# Fitting a helical minibinder to a TGS domain

An exposed patch of β-strands and loops poses a chemical problem. Aromatic rings offer surfaces to bury, but among them lie charged side chains and backbone groups that give up water when covered and need new partners. The site on this TGS domain-containing protein is such a mixture, and the binder is a 92-residue helical minibinder.

Target sequence: MRQSIFHFLDIIRTYSKVPGKKPEFNNPFALKKGTTVSEMARAVHKDFVEKFKYARVWRKDSLYQGQSVNRDFVLEDGDVVELHI

Starting binder: SEKILALVEKFISLVKRTVENQGKDEDLVLALQTQQDDAMAQILETAGEEGVFQEAISLLRELANSKNPYEAQEASFLISLLEEDEEKAANQ

Folding the sequences together gives this model.
Amino acid sequence: MRQSIFHFLDIIRTYSKVPGKKPEFNNPFALKKGTTVSEMARAVHKDFVEKFKYARVWRKDSLYQGQSVNRDFVLEDGDVVELHI
Amino acid sequence: SEKILALVEKFISLVKRTVENQGKDEDLVLALQTQQDDAMAQILETAGEEGVFQEAISLLRELANSKNPYEAQEASFLISLLEEDEEKAANQ
């Protein structure tokens, strides 16, 4: 019997934003659960992984938004990511 | 050096202003965080050019121990970037 949870249990959707701009919710990145910021950077463009210095992350229900994170930071569903290259 | 001190003081001021405006003025917070990013880049560049990584780290230590989670995270993260760049410089 299938539960109400979709076959996408292992897939998250994240969103990018440009520094100083609002997020681009029309262009979700479909990523595996457990994907890091650096792995998302590769999905944006392969050269960004090497140029990547850090990211800011906005996460629903976080007390403070836009905290700086390193390349190994694990993403969650709905995260908005601002890459700094 | 006078340059690294001024840049770190600017960074600390921007972090504190960001905290003060979280949840109040979204456009101001975005602008302040962009200025934080610019200050971080200048601190990293200057620390590398002048060889003053430990000076920069020392100046950030009080903010890294802040009870405010955003202040502590932003300072500790910048310290980690400075430590990484210091290690790279030592290996060249």

All structures and binding effects here are model predictions, and experiments might show otherwise.

At the start, the binder's helix 2 lies against target Y54, R56 and H84, while helix 4 follows the target strand from Q67 to V69. Binder V19, Q22, N68, P69 and Y70 gather around target Y64. Each trial makes its replacements in the running best and is compared with it.

## Trial 1: D37->E/N68->D/Q73->N/F77->E

This variant is predicted to bind far more weakly, and the starting design stays the running best. No reliable bound structure emerges, so only the old contacts offer clues. Binder D37 pairs with target R56, N68 hydrogen-bonds to target Y64, and Q73 reaches the backbone of target S68. Binder F77 covers target Y54 and V69, where a glutamate may be costly to bury.

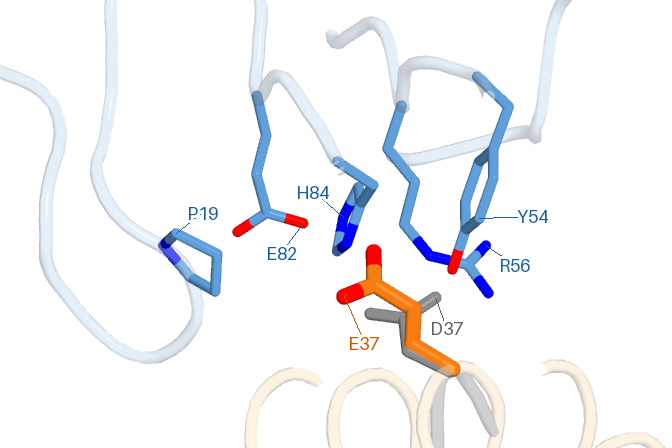
D37->E overlaid on the earlier design's pose near target Y54, R56, E82 and H84, with the old side chain gray, the new one orange and target residues blue. Dashes in these pictures mark polar contacts in a single prediction; some don't hold up in repeat predictions, and the text doesn't count them.

## Trial 2: D37->N/P69->E/Y70->F/L81->A

With these replacements, predicted affinity falls. Binder N37 hydrogen-bonds to target Y54 and R56 but forms no salt bridge. E69 only grazes target Y64, where proline packed, F70 lacks the hydroxyl that bonded to target R56, and A81 makes no lasting contact. Several small losses may add up.

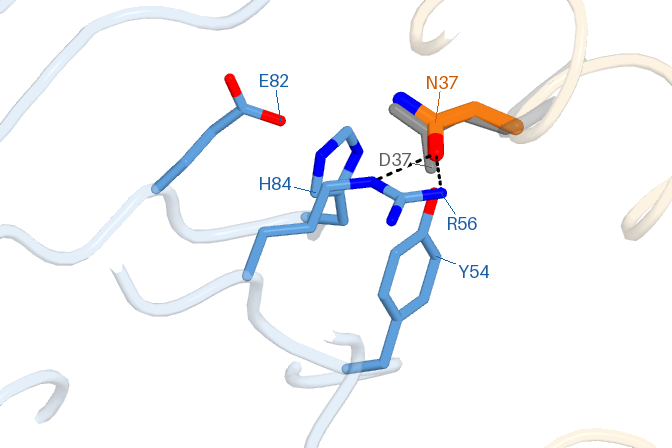
D37->N with target Y54, R56, E82 and H84.

## Trial 3: T34->D/K67->N

The prediction for this pair is stronger binding, and it becomes the running best. The contacts do not explain why. Binder T34 only brushed target G20, and D34 sits near the like charge of target E82. Binder position 67 has no steady contact as either lysine or asparagine.

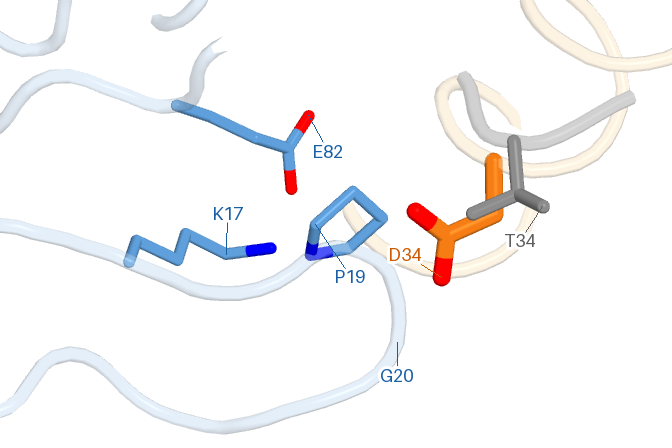
T34->D with target K17, P19, G20 and E82.

## Trial 4: Q33->Y/M40->N

In the modelled complex, this change greatly reduces affinity. Binder Y33 packs against target R56, W58 and G66, but of glutamine's backbone hydrogen bonds to target Q65 and G66, it keeps only the one to Q65. Polar N40 gives up methionine's packing on target Y54. Binder Q22, D27 and L30 also lose contacts, suggesting a wider disturbance.

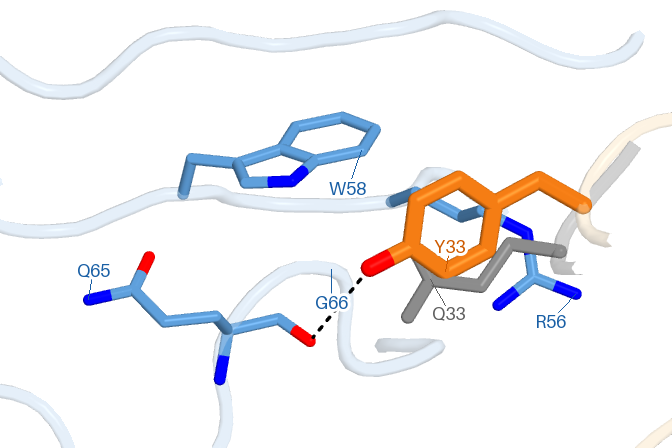
Q33->Y with target R56, W58, Q65 and G66.

## Trial 5: D27->Y/Q73->I/F77->V/L81->W

With these four introduced, computed affinity drops. Binder W81 gains packing on target F52, K53, Y54 and R71, and a hydrogen bond to the K53 backbone. However, Y27 loses the salt bridge to target K22, I73 cannot bond to the target S68 backbone, and V77 covers less than phenylalanine did. A well-connected tryptophan does not ensure a net gain.

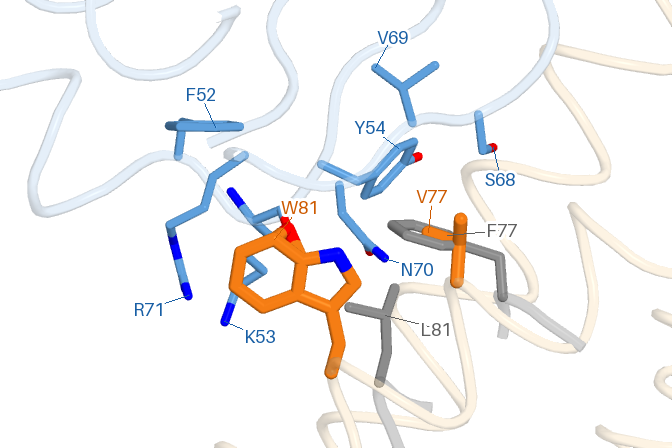
F77->V and L81->W with target F52, K53, Y54, S68, V69, N70 and R71.

## Trial 6: D37->Q/M40->N/Y70->L/E74->D

The predicted call is much weaker binding, with no dependable bound structure. The replacements alter both binder acids that pair with target R56: position 37 loses its charge and position 74 its reach. They also change the side chains covering target Y54 and Y64, so no single cause stands out.

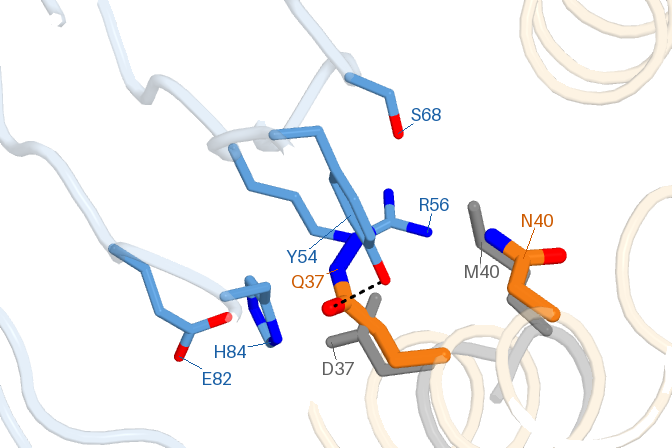
D37->Q and M40->N with target Y54, R56, S68, E82 and H84.

## Trial 7: Q22->R/P69->F

This variant is predicted to be about neutral for affinity, and is not kept. Binder R22 only skims target Y64 and Q65, losing glutamine's packing and backbone hydrogen bond. F69 packs on target Y64 as proline did. This edge of the interface may be tolerant, or the effects may cancel.

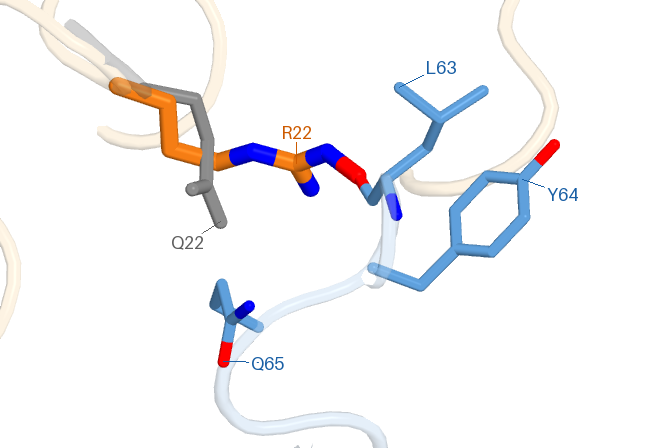
Q22->R with target L63, Y64 and Q65.

## Trial 8: L30->V/Q73->D

With this pair, predicted affinity declines. Binder L30 rests on the ring of target W58, which the shorter valine scarcely reaches. D73 loses glutamine's hydrogen bond to the target S68 backbone. Both side chains seem to stop short of their partners.

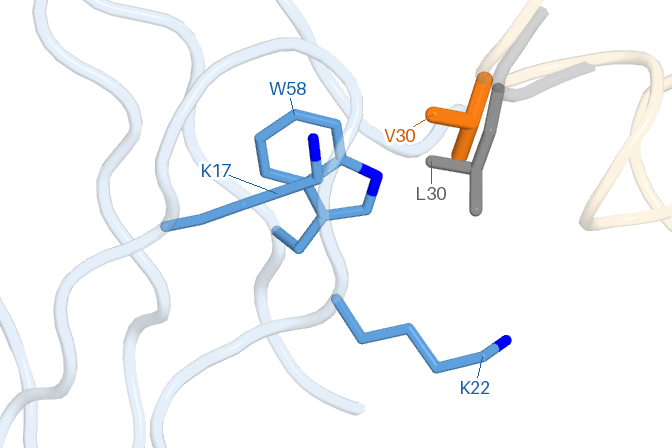
L30->V with target K17, K22 and W58.

## Trial 9: D27->L/M40->F/Y70->P/F77->W

The prediction here is reduced binding. Binder F40 keeps the packing on target Y54, but W77 trades its own for a backbone hydrogen bond to target S68. L27 loses the salt bridge to target K22, and P70 loses contact with target Q67. Proline may also distort the start of helix 4, since nearby binder N68 and E74 lose hydrogen bonds.

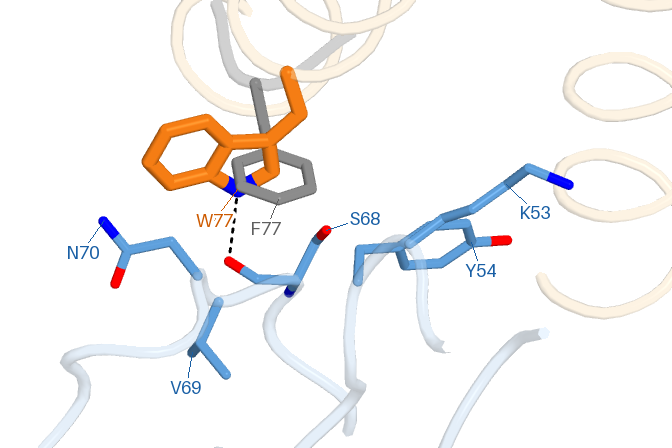
F77->W with target K53, Y54, S68, V69 and N70.

## Trial 10: M40->F/D85->E

In the model, this change is roughly neutral for affinity, and the running best stands. Phenylalanine at binder position 40 covers target Y54 as methionine does, while neither acid at 85 makes steady contact. Position 40 apparently accepts more than one hydrophobic shape, which makes it an unlikely cause of the loss in trial 9.

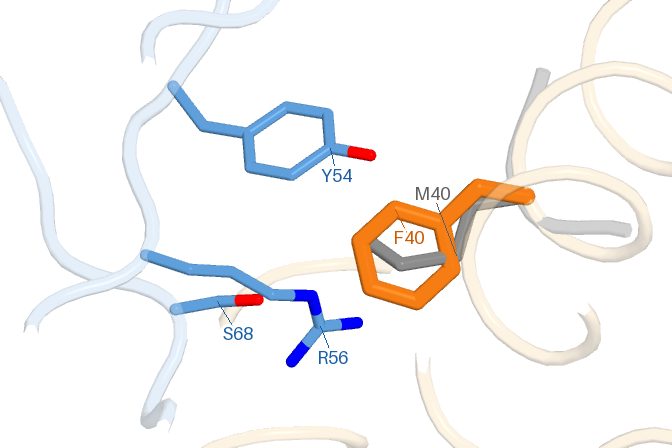
M40->F with target Y54, R56 and S68.

## Trial 11: D27->E/D34->E/Q36->M/Y70->F

With these replacements, computed affinity goes down. Binder E27 keeps its charge yet loses the salt bridge to target K22, while E34 gains a hydrogen bond to the target G20 backbone. M36 remains marginal near target R56, and F70 still packs on target Y64 and Q67. Even conservative replacements can cost something, though which does so here is unclear.

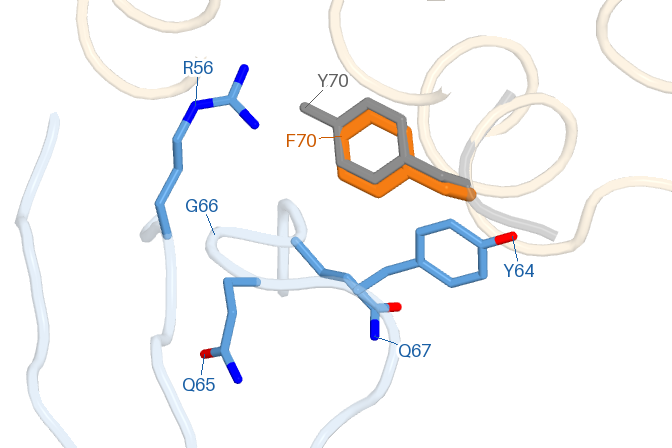
Y70->F with target R56, Y64, Q65, G66 and Q67.

## Trial 12: D34->M/D85->E

The predicted call is weaker binding, even though binder M34 packs on target G20 and removes a like-charge approach to target E82. E85 again makes no steady contact and was part of the neutral trial 10. Losing D34 is therefore the likelier cause, for reasons the contacts do not reveal.

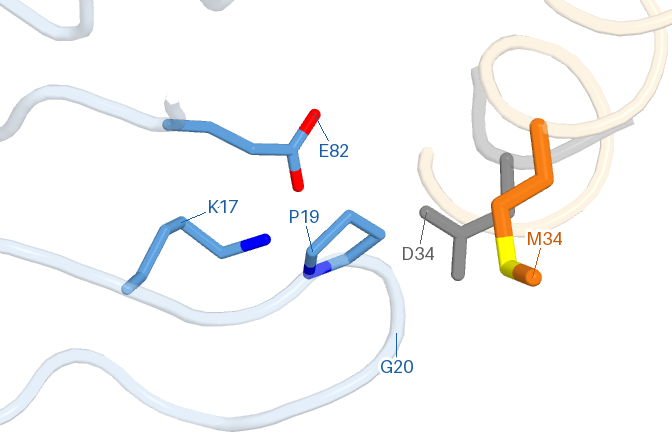
D34->M with target K17, P19, G20 and E82.

## Trial 13: Q73->T/L81->F

This variant is predicted to enhance affinity and becomes the running best. Binder T73 exchanges the backbone hydrogen bond to target S68 for packing and a hydrogen bond with target Q67. F81 lies against target K53 and Y54, which leucine had only grazed. Either the new polar partner or the added cover could be responsible.

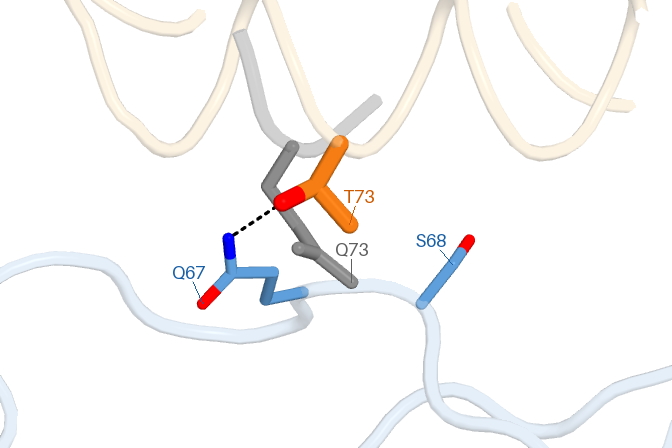
Q73->T with target Q67 and S68.

## Trial 14: T73->Q/S76->N

With this pair introduced, predicted affinity falls. Binder Q73 returns to the target S68 backbone and gives up threonine's contacts with target Q67. Position 76 has no steady contact either way. Threonine may suit this background better, but asparagine, a poor helix former, could also weaken helix 4.

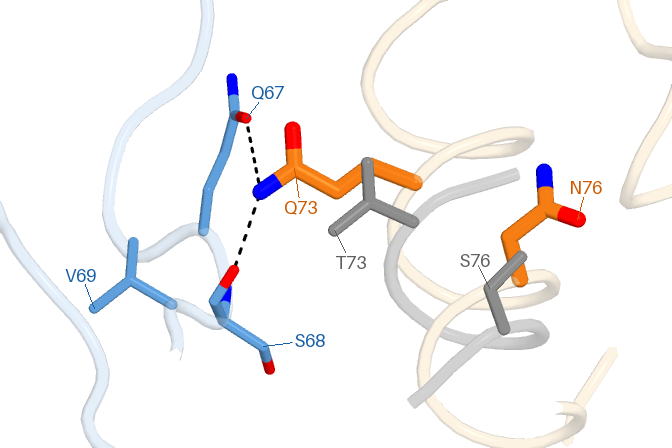
T73->Q and S76->N with target Q67, S68 and V69.

## Trial 15: V19->S/Q33->M/D34->N/E74->Q

The prediction is a large loss of binding. Binder M33 packs on target R56, W58 and G66 but cannot reproduce glutamine's backbone hydrogen bonds. Q74 still bonds to target S68, yet loses the salt bridge to target R56. N34 drops a backbone bond to target G20, and position 19 remains peripheral. The lost polar contacts at the centre are plausible causes.

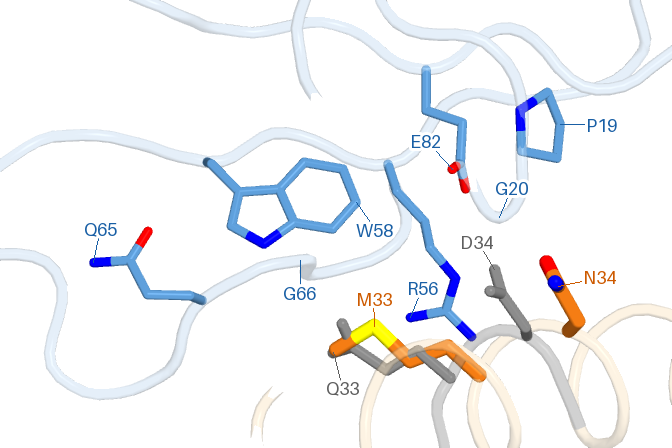
Q33->M and D34->N with target P19, G20, R56, W58, Q65, G66 and E82.

## Trial 16: S66->F/T73->Q/F77->V/F81->L

In the modelled complex, this change raises affinity, giving a new running best. Binder V77 packs on target Y54, S68 and V69, and L81 retains the packing on target K53 and Y54. Q73 now both lies against target Q67 and bonds to the S68 backbone, while F66 makes no steady contact. Binder E84 gains a salt bridge to target R71 as D27 loses its bridge to target K22.

Smaller side chains may let helix 4 settle differently. However, F77->V was also in the weaker trial 5, so its effect seems to depend on the accompanying replacements.

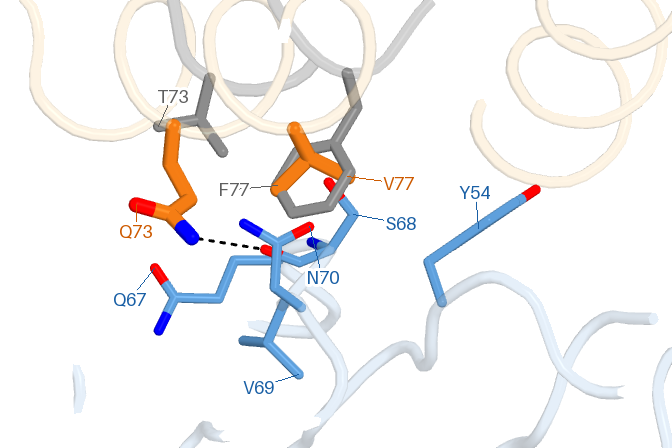
F77->V and T73->Q with target Y54, Q67, S68, V69 and N70.

## Trial 17: Q22->L/M40->V

With these two, predicted affinity holds about steady, and the running best is unchanged. Binder L22 keeps the packing on target Y64 without the backbone hydrogen bond to target Q65, and V40 still covers target Y54. As in trial 7, that hydrogen bond looks dispensable.

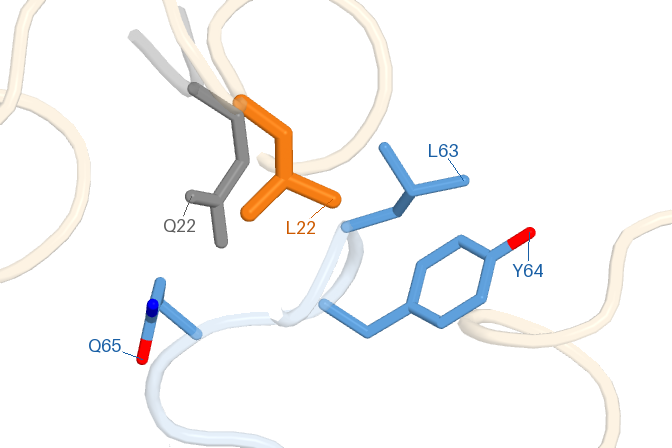
Q22->L with target L63, Y64 and Q65.

## Trial 18: Q33->D/Q36->E/E74->T/V77->Q

The predicted call is far weaker binding, and no convincing complex forms. Binder D33 lacks glutamine's hydrogen-bond donor, T74 cannot form a salt bridge with target R56, and Q77 puts an amide where valine packed. E36 adds further negative charge. Any of these could contribute.

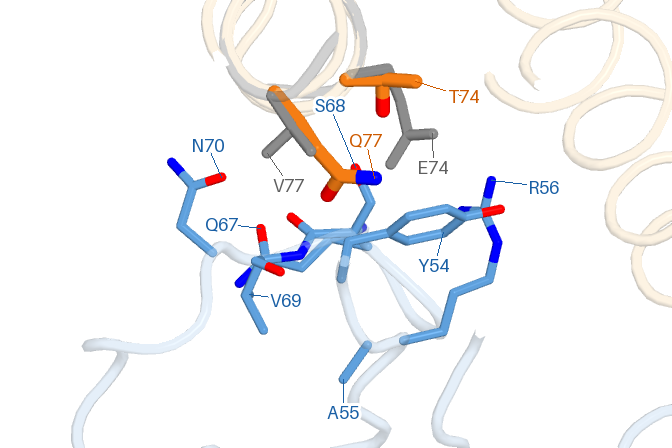
V77->Q and E74->T overlaid on the earlier design's pose, with target Y54, R56, Q67, S68, V69 and N70.

## Trial 19: D37->S/E45->D

This variant is predicted to leave affinity about the same, and is not carried forward. Binder S37 hydrogen-bonds to target Y54 and R56, and position 45 has no steady contact either way. Losing aspartate's salt bridge to target R56 may be offset by relieving its repulsion with target E82.

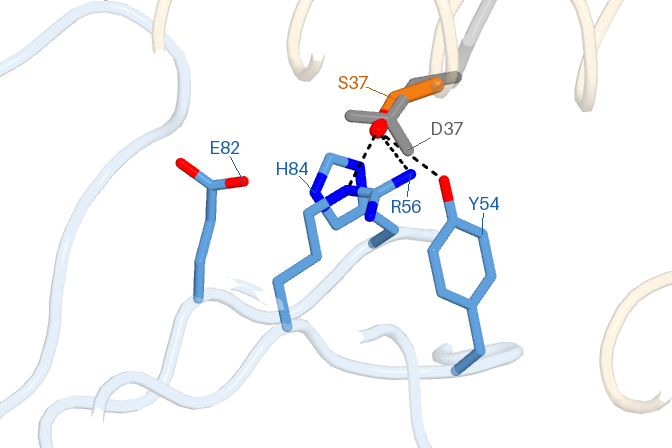
D37->S with target Y54, R56, E82 and H84.

## The final design

The best design overall comes from trial 16. It differs from the start by T34->D/S66->F/K67->N/F77->V and is predicted to bind far better, with a confidently modelled interface.

Final binder: SEKILALVEKFISLVKRTVENQGKDEDLVLALQDQQDDAMAQILETAGEEGVFQEAISLLRELANFNNPYEAQEASVLISLLEEDEEKAANQ

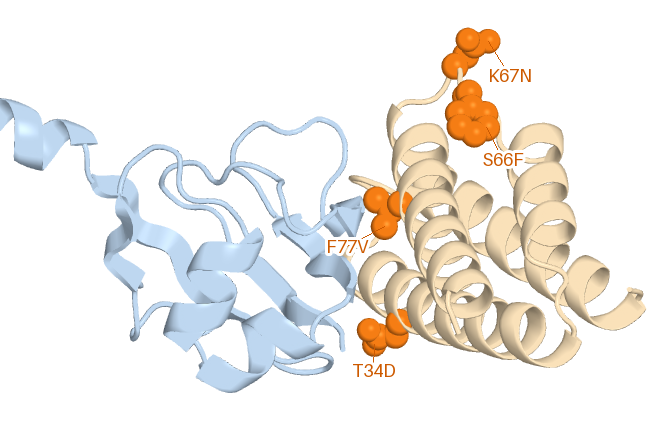
The final complex, with the target pale blue, the binder pale orange and side chains that differ from the start as orange spheres.

## What this target wants

The predictions favor a polar centre with hydrophobic cover around it. Binder Q33 bonds to the backbone of target Q65 and G66, while E74 links target R56 and S68. Every variant replacing either fares far worse, although none changes them alone. Position 37 appears to suit a short hydrogen-bonding side chain, aspartate or serine. Position 73 works as glutamine or threonine, depending on its surroundings, and aspartate is favored at 34 for unclear reasons.

Around target Y54, the predictions favor nonpolar binder residues: methionine, phenylalanine or valine at 40, and valine at 77 with leucine at 81 in the best combination. They also favor keeping binder L30 against target W58 and Y70 against target Y64, whereas positions 22 and 69 look more tolerant.

The models argue against polar replacements at 40 and 77, longer side chains at 37, and giving up the hydrogen bonds of 33 or the charge and reach of 74. Most of these inferences rest on grouped replacements, and added contacts alone are a poor guide to predicted affinity.